# Reading the interface of a ParE minibinder

The target is the plasmid stabilization system protein ParE from Pseudomonadota, or possibly one domain of it. The site is a largely helical face, mixing nonpolar and charged side chains, with a stretch of strand beside it.

Target sequence: MQLEWTQFALQDVERLSKFLFIRNPEAARKVVIMLADAPEMLLLHPQVGPPDESWYPREVRSLFVGSYEMIYELTDSHIIILRIWHTKEDR

Starting binder, 91 residues: MTKDEKIEDEAYELAREAFDIFMKAMLAKKSGKASLKELKKDLKELKKLHKKFRKAAKKVEDEDVANQLSKYLGGFEKQVDEAEELLEKLQ

Modelled complex:
Amino acid sequence: MQLEWTQFALQDVERLSKFLFIRNPEAARKVVIMLADAPEMLLLHPQVGPPDESWYPREVRSLFVGSYEMIYELTDSHIIILRIWHTKEDR
Amino acid sequence: MTKDEKIEDEAYELAREAFDIFMKAMLAKKSGKASLKELKKDLKELKKLHKKFRKAAKKVEDEDVANQLSKYLGGFEKQVDEAEELLEKLQ
């Protein structure tokens, strides 16, 4: 099982953390670490996140990390981090 | 602009630069694109500026400015340490 990040997901980390950095640099540092590290648990527990049936037949699930939602796809061989949103963000 | 206000502005810019390097380091393996030599070089330069900044920040008299600088300095130190540890693991 291999963990991958899309460019969009990496850009989401940058966007979210830089927005927070303006107001609270220490919180922004913690958010980068938290978001970068959180998906590692999916290698052990790939189905821990509730599924989003609207993506069917793709198995897409959400991992909630603090105030953030990490959207990931689960395949036979990969866990792919697709997007990351703040839970109060319009999507 | 007062001396203390100038120091605060410079601190923000240094902290932002350090945050950019820290984030690049934390995301480097996930993107598959990392210049460890370049990141180490930049981190060394930021460590030199951090020492200069810490020395100057101890001379600030305005309590509100001193409190804000303490937050920047604390975050800066943690970012440098964590980025160094990650870069060593990637070698």

All structures and effects on binding here are a model's predictions, presumably reasonable guesses, and none is measured. Each mutant is built from and compared with the running best, initially the starting design. Edited residues are the binder's, and the residues they touch are the target's.

## Helix 1 and the face around the target's Val32

We begin with F22A + Q79P. Phe22, on helix 1, packs against the target's Arg29, Val32 and Ile33, and Gln79, on helix 3, against Arg29. Does this pair cost us any predicted binding? Yes, a great deal. Pro79 still reaches Arg29, but Ala22 keeps no steady contact. The missing ring could be responsible, as could a proline disrupting the helix.

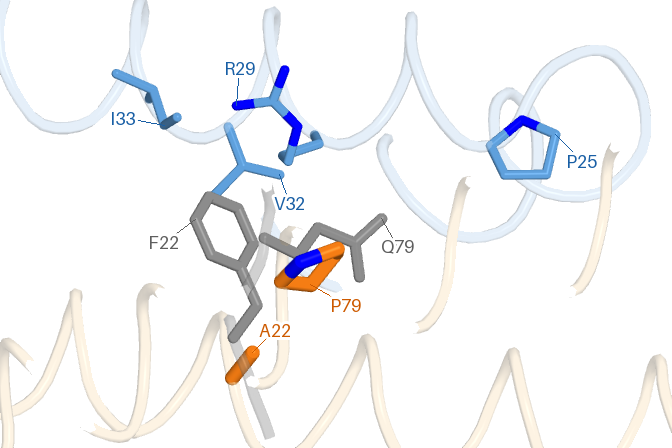
F22A + Q79P near the target's Pro25, Arg29, Val32 and Ile33, with old side chains gray, new ones orange and target residues blue. These views use one predicted model apiece and draw its polar contacts as dashes; the text follows the consensus of the predictions, so the two can differ.

Next is F22I + M23K + Y72G. Besides Phe22, this replaces Met23, which lies against Glu14, Lys18 and Val32, and Tyr72, which rests on Pro25. What affinity change is expected? A large decrease. The mutant cannot be placed reliably on the target, so contacts cannot tell us which edit matters.

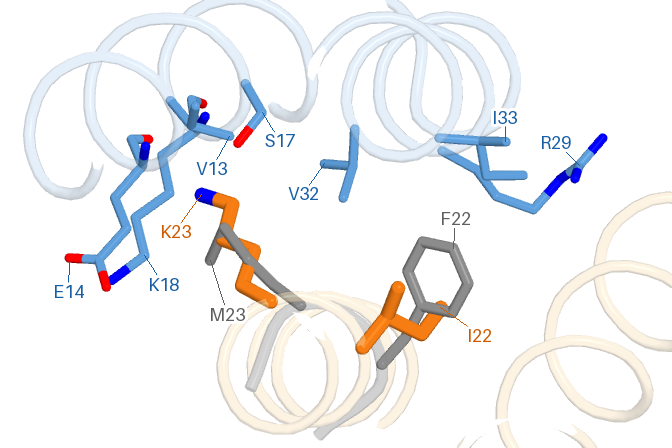
M23K and F22I, laid onto the earlier pose, near the target's Glu14, Lys18, Arg29 and Val32.

Phe19 touches Ser17, Lys18, Phe21, Ala28 and Val32. Does F19W leave predicted affinity intact? No, it drops steeply, and the binding position becomes uncertain. Tryptophan is also aromatic, but its double ring is probably too large for so enclosed a spot.

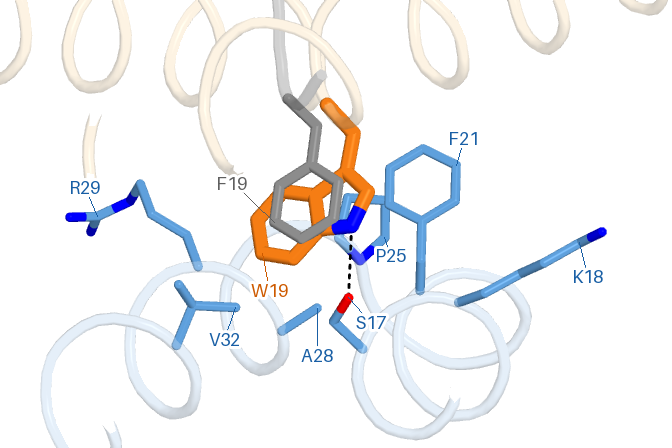
F19W among the target's Ser17, Lys18, Phe21, Ala28 and Val32.

Return to Met23, between Glu14, Lys18 and Val32. Does M23F improve modelled binding? No, it is a major regression. Phe23 keeps Glu14 and Val32 but trades Lys18 for Val13. The binder's Leu27 loses Val13, and its Lys30 leaves Trp5 and gains salt bridges to Asp37 and Glu40. The rigid ring seems to displace its neighbours.

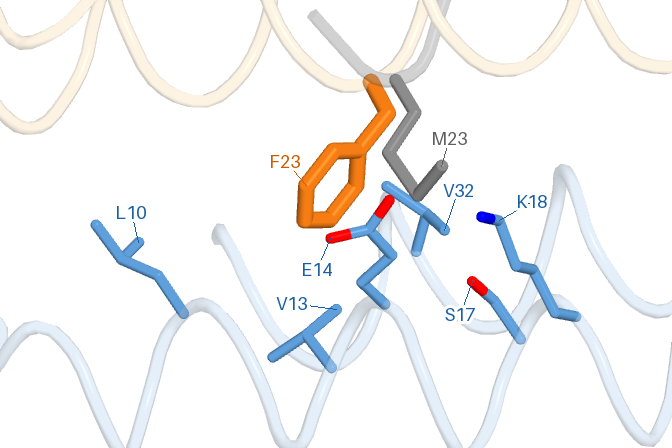
M23F near the target's Val13, Glu14, Lys18 and Val32.

At the same methionine, would you say M23I pushes predicted affinity up or down? Up, and this mutant becomes the running best. Ile23 packs on Glu14 and Lys18 without reaching Val32, while the binder's Glu82 gains Ile33 and its Met26 loses it. The contacts offer no clear explanation, though a compact, less flexible nonpolar side chain may fit more easily.

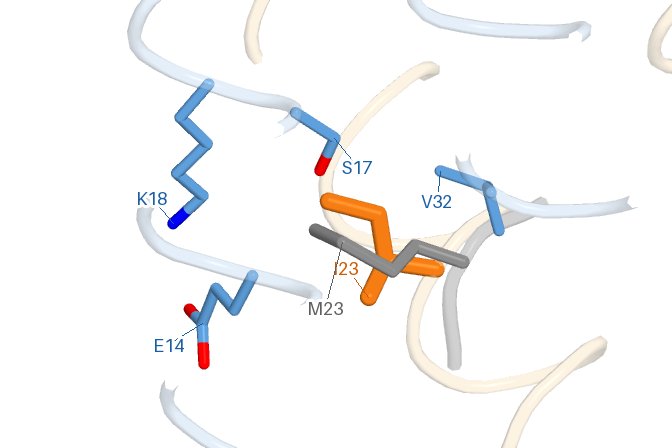
M23I near the target's Glu14, Ser17, Lys18 and Val32.

## Helix 3 and the contacts it shares with helix 1

On helix 3, Lys78 forms a salt bridge with Glu26 and lies against the similarly charged Arg29. Glu82 pairs with Arg29 and packs on Ile33. Briefly: K78Q + E82M and predicted binding? Badly impaired. Gln78 only grazes Arg29, and Met82 retains just Ile33. Both salt bridges go together, so we cannot yet say which matters.

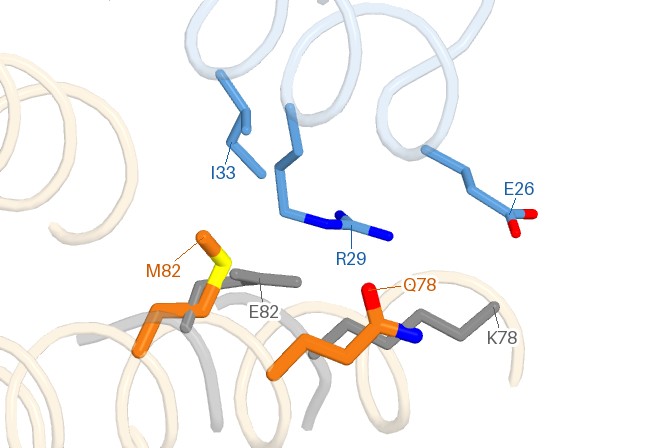
K78Q + E82M near the target's Glu26, Arg29 and Ile33.

Now take F22Y + I23L + S31T. Phe22 covers Arg29, Val32 and Ile33, Ile23 meets Glu14 and Lys18, and Ser31 skims Leu10. Is there a predicted cost in binding? Yes, binding weakens. Leu23 adds Val32 and Thr31 still hardly meets Leu10, but Tyr22 and the binder's Glu82 both lose Ile33. Uncovering that nonpolar residue may be the cause, though no edit is isolated.

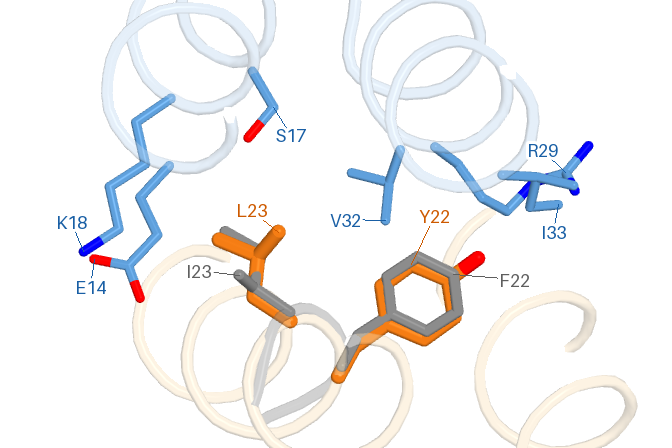
I23L and F22Y near the target's Glu14, Lys18, Arg29, Val32 and Ile33.

F19I + Y72F + E82M alters the residues facing the Phe21–Val32 hollow, Pro25 and Arg29, respectively. How is affinity expected to change? It falls sharply, with no dependable bound arrangement. Losing the ring at 19 or the charge at 82 could each explain this, and we learn little about Phe72.

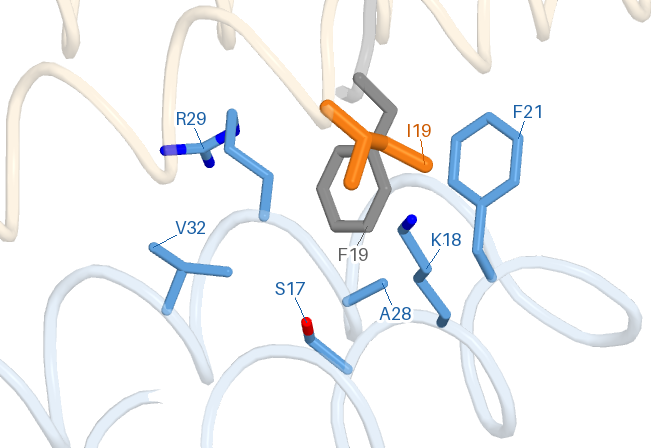
F19I, laid onto the earlier pose, among the target's Ser17, Phe21, Ala28 and Val32.

F19E + E82R changes the ring in that hollow and the acid paired with Arg29. Does modelled affinity survive intact? No, it drops a long way, and the model cannot settle on a complex. Plausibly, a charge is unwelcome in the largely nonpolar hollow, and Arg82 would repel the target's Arg29.

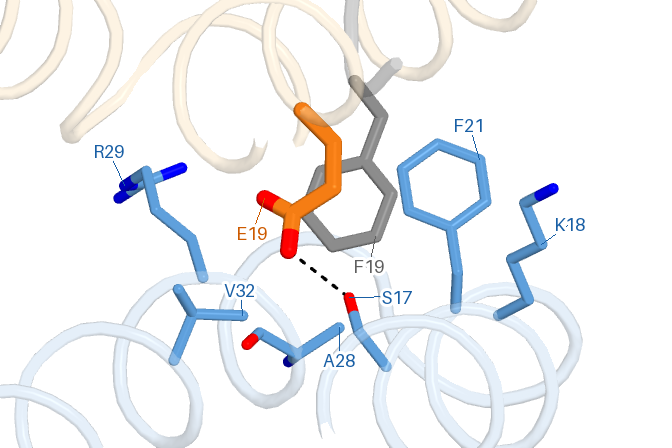
F19E among the target's Ser17, Lys18, Phe21, Ala28 and Val32.

Consider Lys78 alone, with Glu26 and Arg29 beside it. Is K78A a predicted improvement? No, it is neither better nor worse, and the running best stays. Ala78 still touches Arg29. Perhaps losing the attraction to Glu26 is offset by losing the repulsion from Arg29, or the salt bridge simply contributes little.

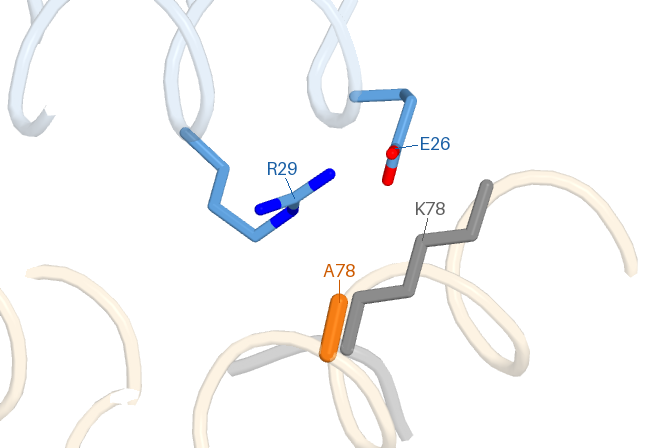
K78A beside the target's Glu26 and Arg29.

Now Glu82 alone, which engages Arg29 and Ile33. Which way does E82S push computed affinity? Far down. Ser82 makes a hydrogen bond to Arg29, but the salt bridge and the Ile33 contact disappear. A neutral hydroxyl seems a poor substitute for a carboxylate here.

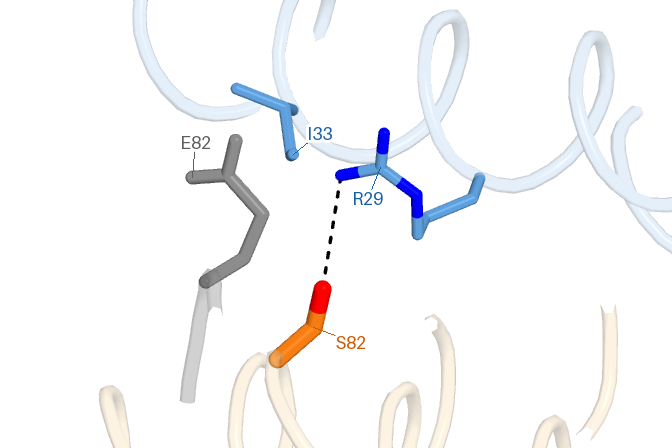
E82S beside the target's Arg29 and Ile33.

In F19Y + L27I + Q79R, the outgoing residues are Phe19 in its hollow, Leu27 on Leu10 and Val13, and Gln79 on Arg29. In brief, what happens to predicted binding? It is severely impaired, and no trustworthy placement emerges. A crowded hydroxyl at 19 and a positive charge near Arg29 are possible reasons, neither established.

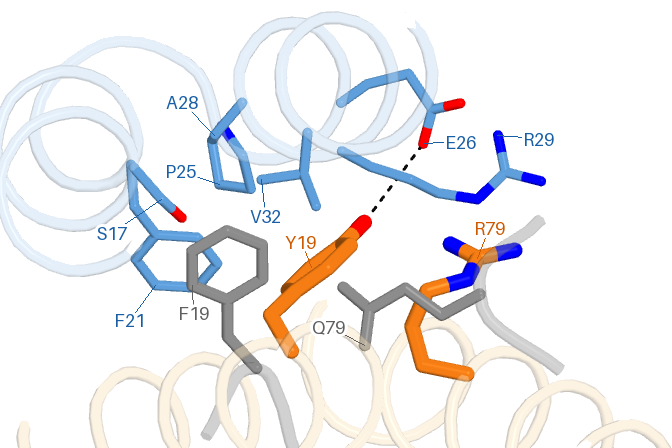
F19Y and Q79R near the target's Ser17, Phe21, Glu26 and Arg29.

Ile23 lies against Glu14 and Lys18. Does I23E cost us anything in the prediction? Yes, much of the binding. Glu23 hydrogen-bonds to Ser17 and touches Val32, but sits close to the negative Glu14. The binder's Phe19 and Asp20 also lose hold of Lys18. Repulsion probably outweighs the new hydrogen bond.

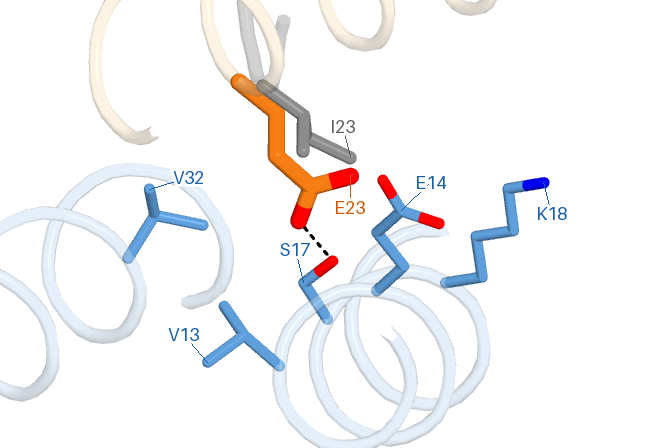
I23E near the target's Glu14, Ser17, Lys18 and Val32.

Back at Glu82, the partner of Arg29 and Ile33, what affinity change is expected for E82Y? A large decrease. Tyr82 makes no lasting contact with the target. An aromatic ring can stack on arginine, but this one apparently does not, and the charge pairing is gone.

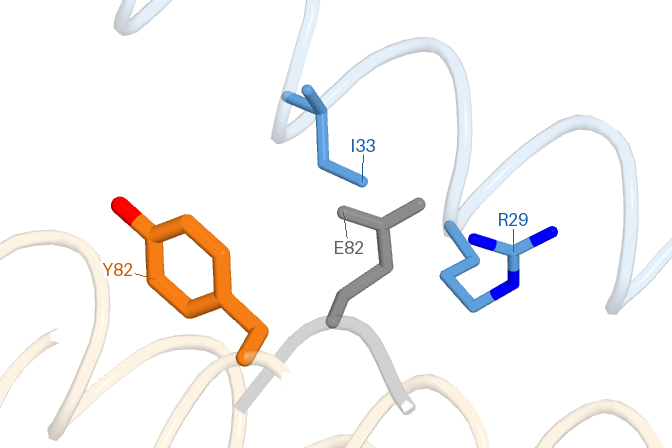
E82Y beside the target's Arg29 and Ile33.

## The rim and the hollow it surrounds

F22K + K30R + K78R replaces Phe22, on Arg29, Val32 and Ile33, and Lys78, beside Glu26. It also replaces Lys30, which touches Trp5, Leu10 and Ala36 and hydrogen-bonds to the Ala36 backbone. Is predicted affinity left intact? No, it plunges, leaving the bound position in doubt. Lysine at 22, facing an arginine and two nonpolar residues, is the likeliest suspect, though two other edits accompany it.

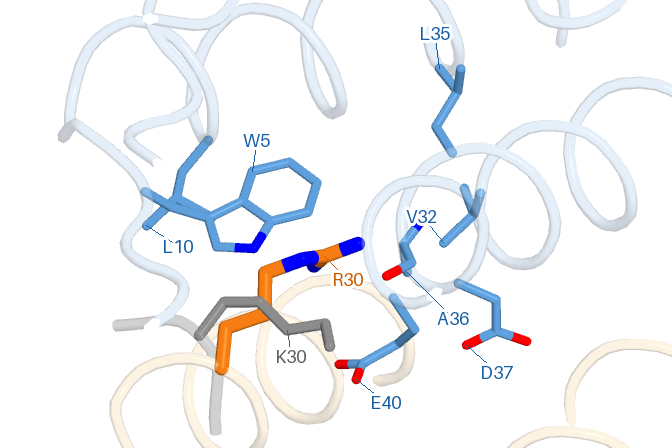
K30R, laid onto the earlier pose, near the target's Trp5, Leu10, Ala36 and Asp37.

Gly75, on helix 3, scarcely reaches Glu26 and Arg29, while Glu82 holds Arg29 and Ile33. Does G75T + E82D improve modelled binding? Yes, and both edits pass into the running best. Thr75 packs on Pro25 and Arg29 and hydrogen-bonds to Glu26, including its backbone. Asp82 keeps both of the glutamate's contacts, and the binder's Tyr72 gains a hydrogen bond to the backbone of the target's Ile22. Filling the gap at 75 is a plausible reason, although neither edit is tested alone.

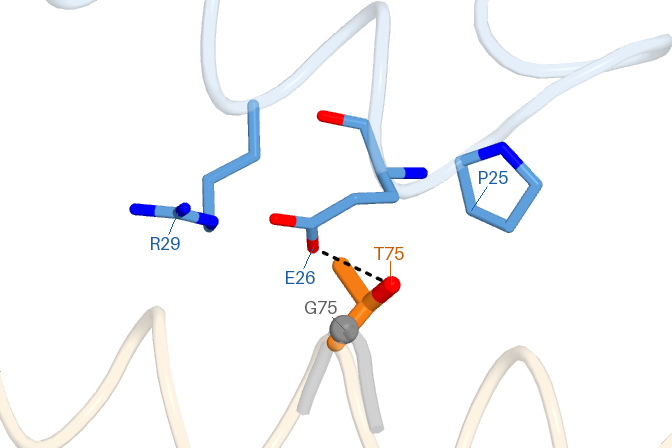
G75T beside the target's Pro25, Glu26 and Arg29.

F19M + Y72K + D82E changes Phe19 in its hollow, Tyr72 against Phe21, Pro25 and Ile22, and Asp82 at Arg29 and Ile33. Do you expect the computed affinity to go up or down? It goes well down, without a credible docked structure. Glutamate has served at 82 before, so suspicion falls on replacing the rings with flexible chains.

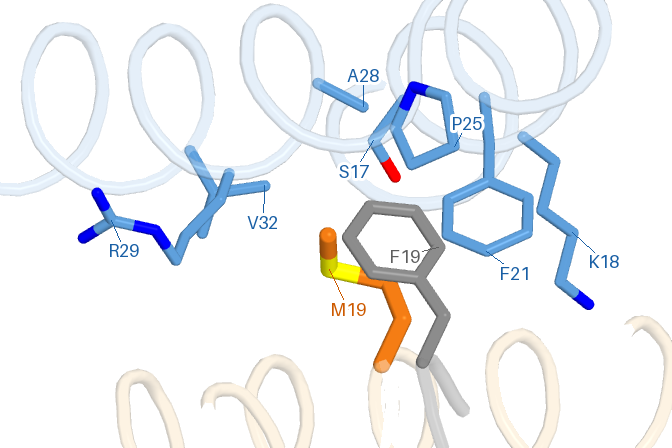
F19M among the target's Ser17, Phe21, Ala28 and Val32.

Ala15 touches Phe21, and Asp20 forms a salt bridge with Lys18 while lying near the negative Glu14. A15V + D20Y and predicted binding? Impaired. Val15 keeps Phe21, Tyr20 merely packs on Lys18, and the binder's Tyr72 loses its hydrogen bond to the Ile22 backbone. The missing salt bridge or the extra bulk at 15 may be responsible.

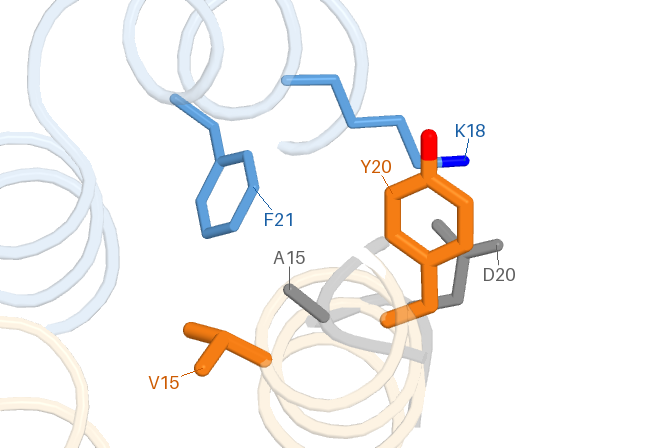
D20Y and A15V beside the target's Lys18 and Phe21.

Consider K30A + S31R + Y72F. Lys30 contacts Trp5, Leu10 and Ala36, Ser31 only brushes Leu10, and Tyr72 meets Phe21, Pro25 and the Ile22 backbone. Do these edits cost any predicted binding? No, they gain some, and the mutant becomes the running best. Ala30 keeps Trp5 and Ala36, Arg31 packs on Trp5 and Leu10, and Phe72 packs on Phe21, Ile22 and Pro25. The binder's Lys29 now pairs with Asp37, and its Ile23 reaches Val32. Better nonpolar coverage may repay the two lost backbone hydrogen bonds, but the credit is shared.

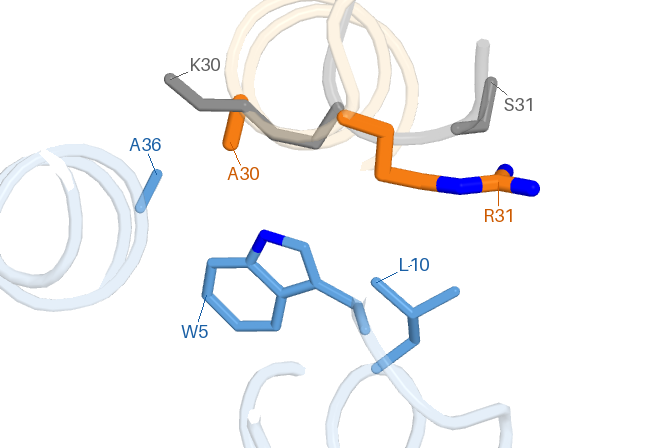
K30A and S31R near the target's Trp5, Leu10 and Ala36, with the old binder laid onto the new pose.

## The whole interface

That mutant is the best overall, carrying M23I + K30A + S31R + Y72F + G75T + E82D. Its predicted binding is far better than the starting design's, and its interface is modelled with confidence.

Final sequence: MTKDEKIEDEAYELAREAFDIFIKAMLAKARGKASLKELKKDLKELKKLHKKFRKAAKKVEDEDVANQLSKFLGTFEKQVDDAEELLEKLQ

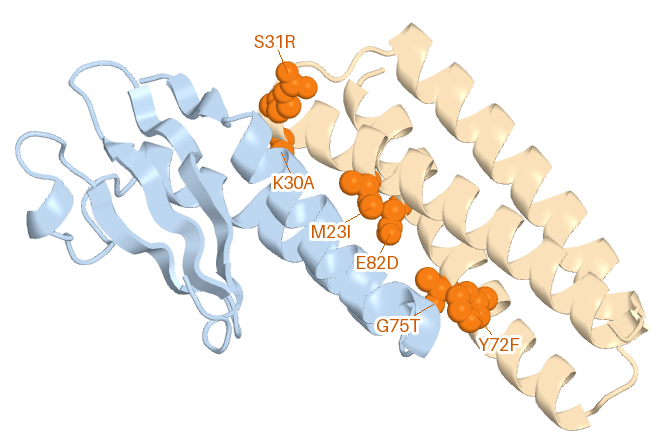
The final complex, with the target pale blue, the binder pale orange and side chains that differ from the start as orange spheres.

So what does ParE want from a binder? The predictions favor a nonpolar core on helix 1: Phe19 between the target's Phe21 and Val32, Phe22 over Val32 and Ile33, and a compact isoleucine at 23. Every mutant replacing either phenylalanine fares worse, although only F19W is tested alone. On helix 3, they favor an acid at 82 to pair with the target's Arg29, whereas Lys78 appears dispensable.

At the rim, the support comes from combined edits. The predictions favor threonine at 75 against the target's Pro25 and Glu26, phenylalanine at 72 against Phe21 and Ile22, and a small residue at 30 with a long one at 31 over Trp5 and Leu10. Asp20, paired with the target's Lys18, seems worth keeping. They argue against a larger ring at 19, a ring or an acid at 23, and removing the negative charge at 82.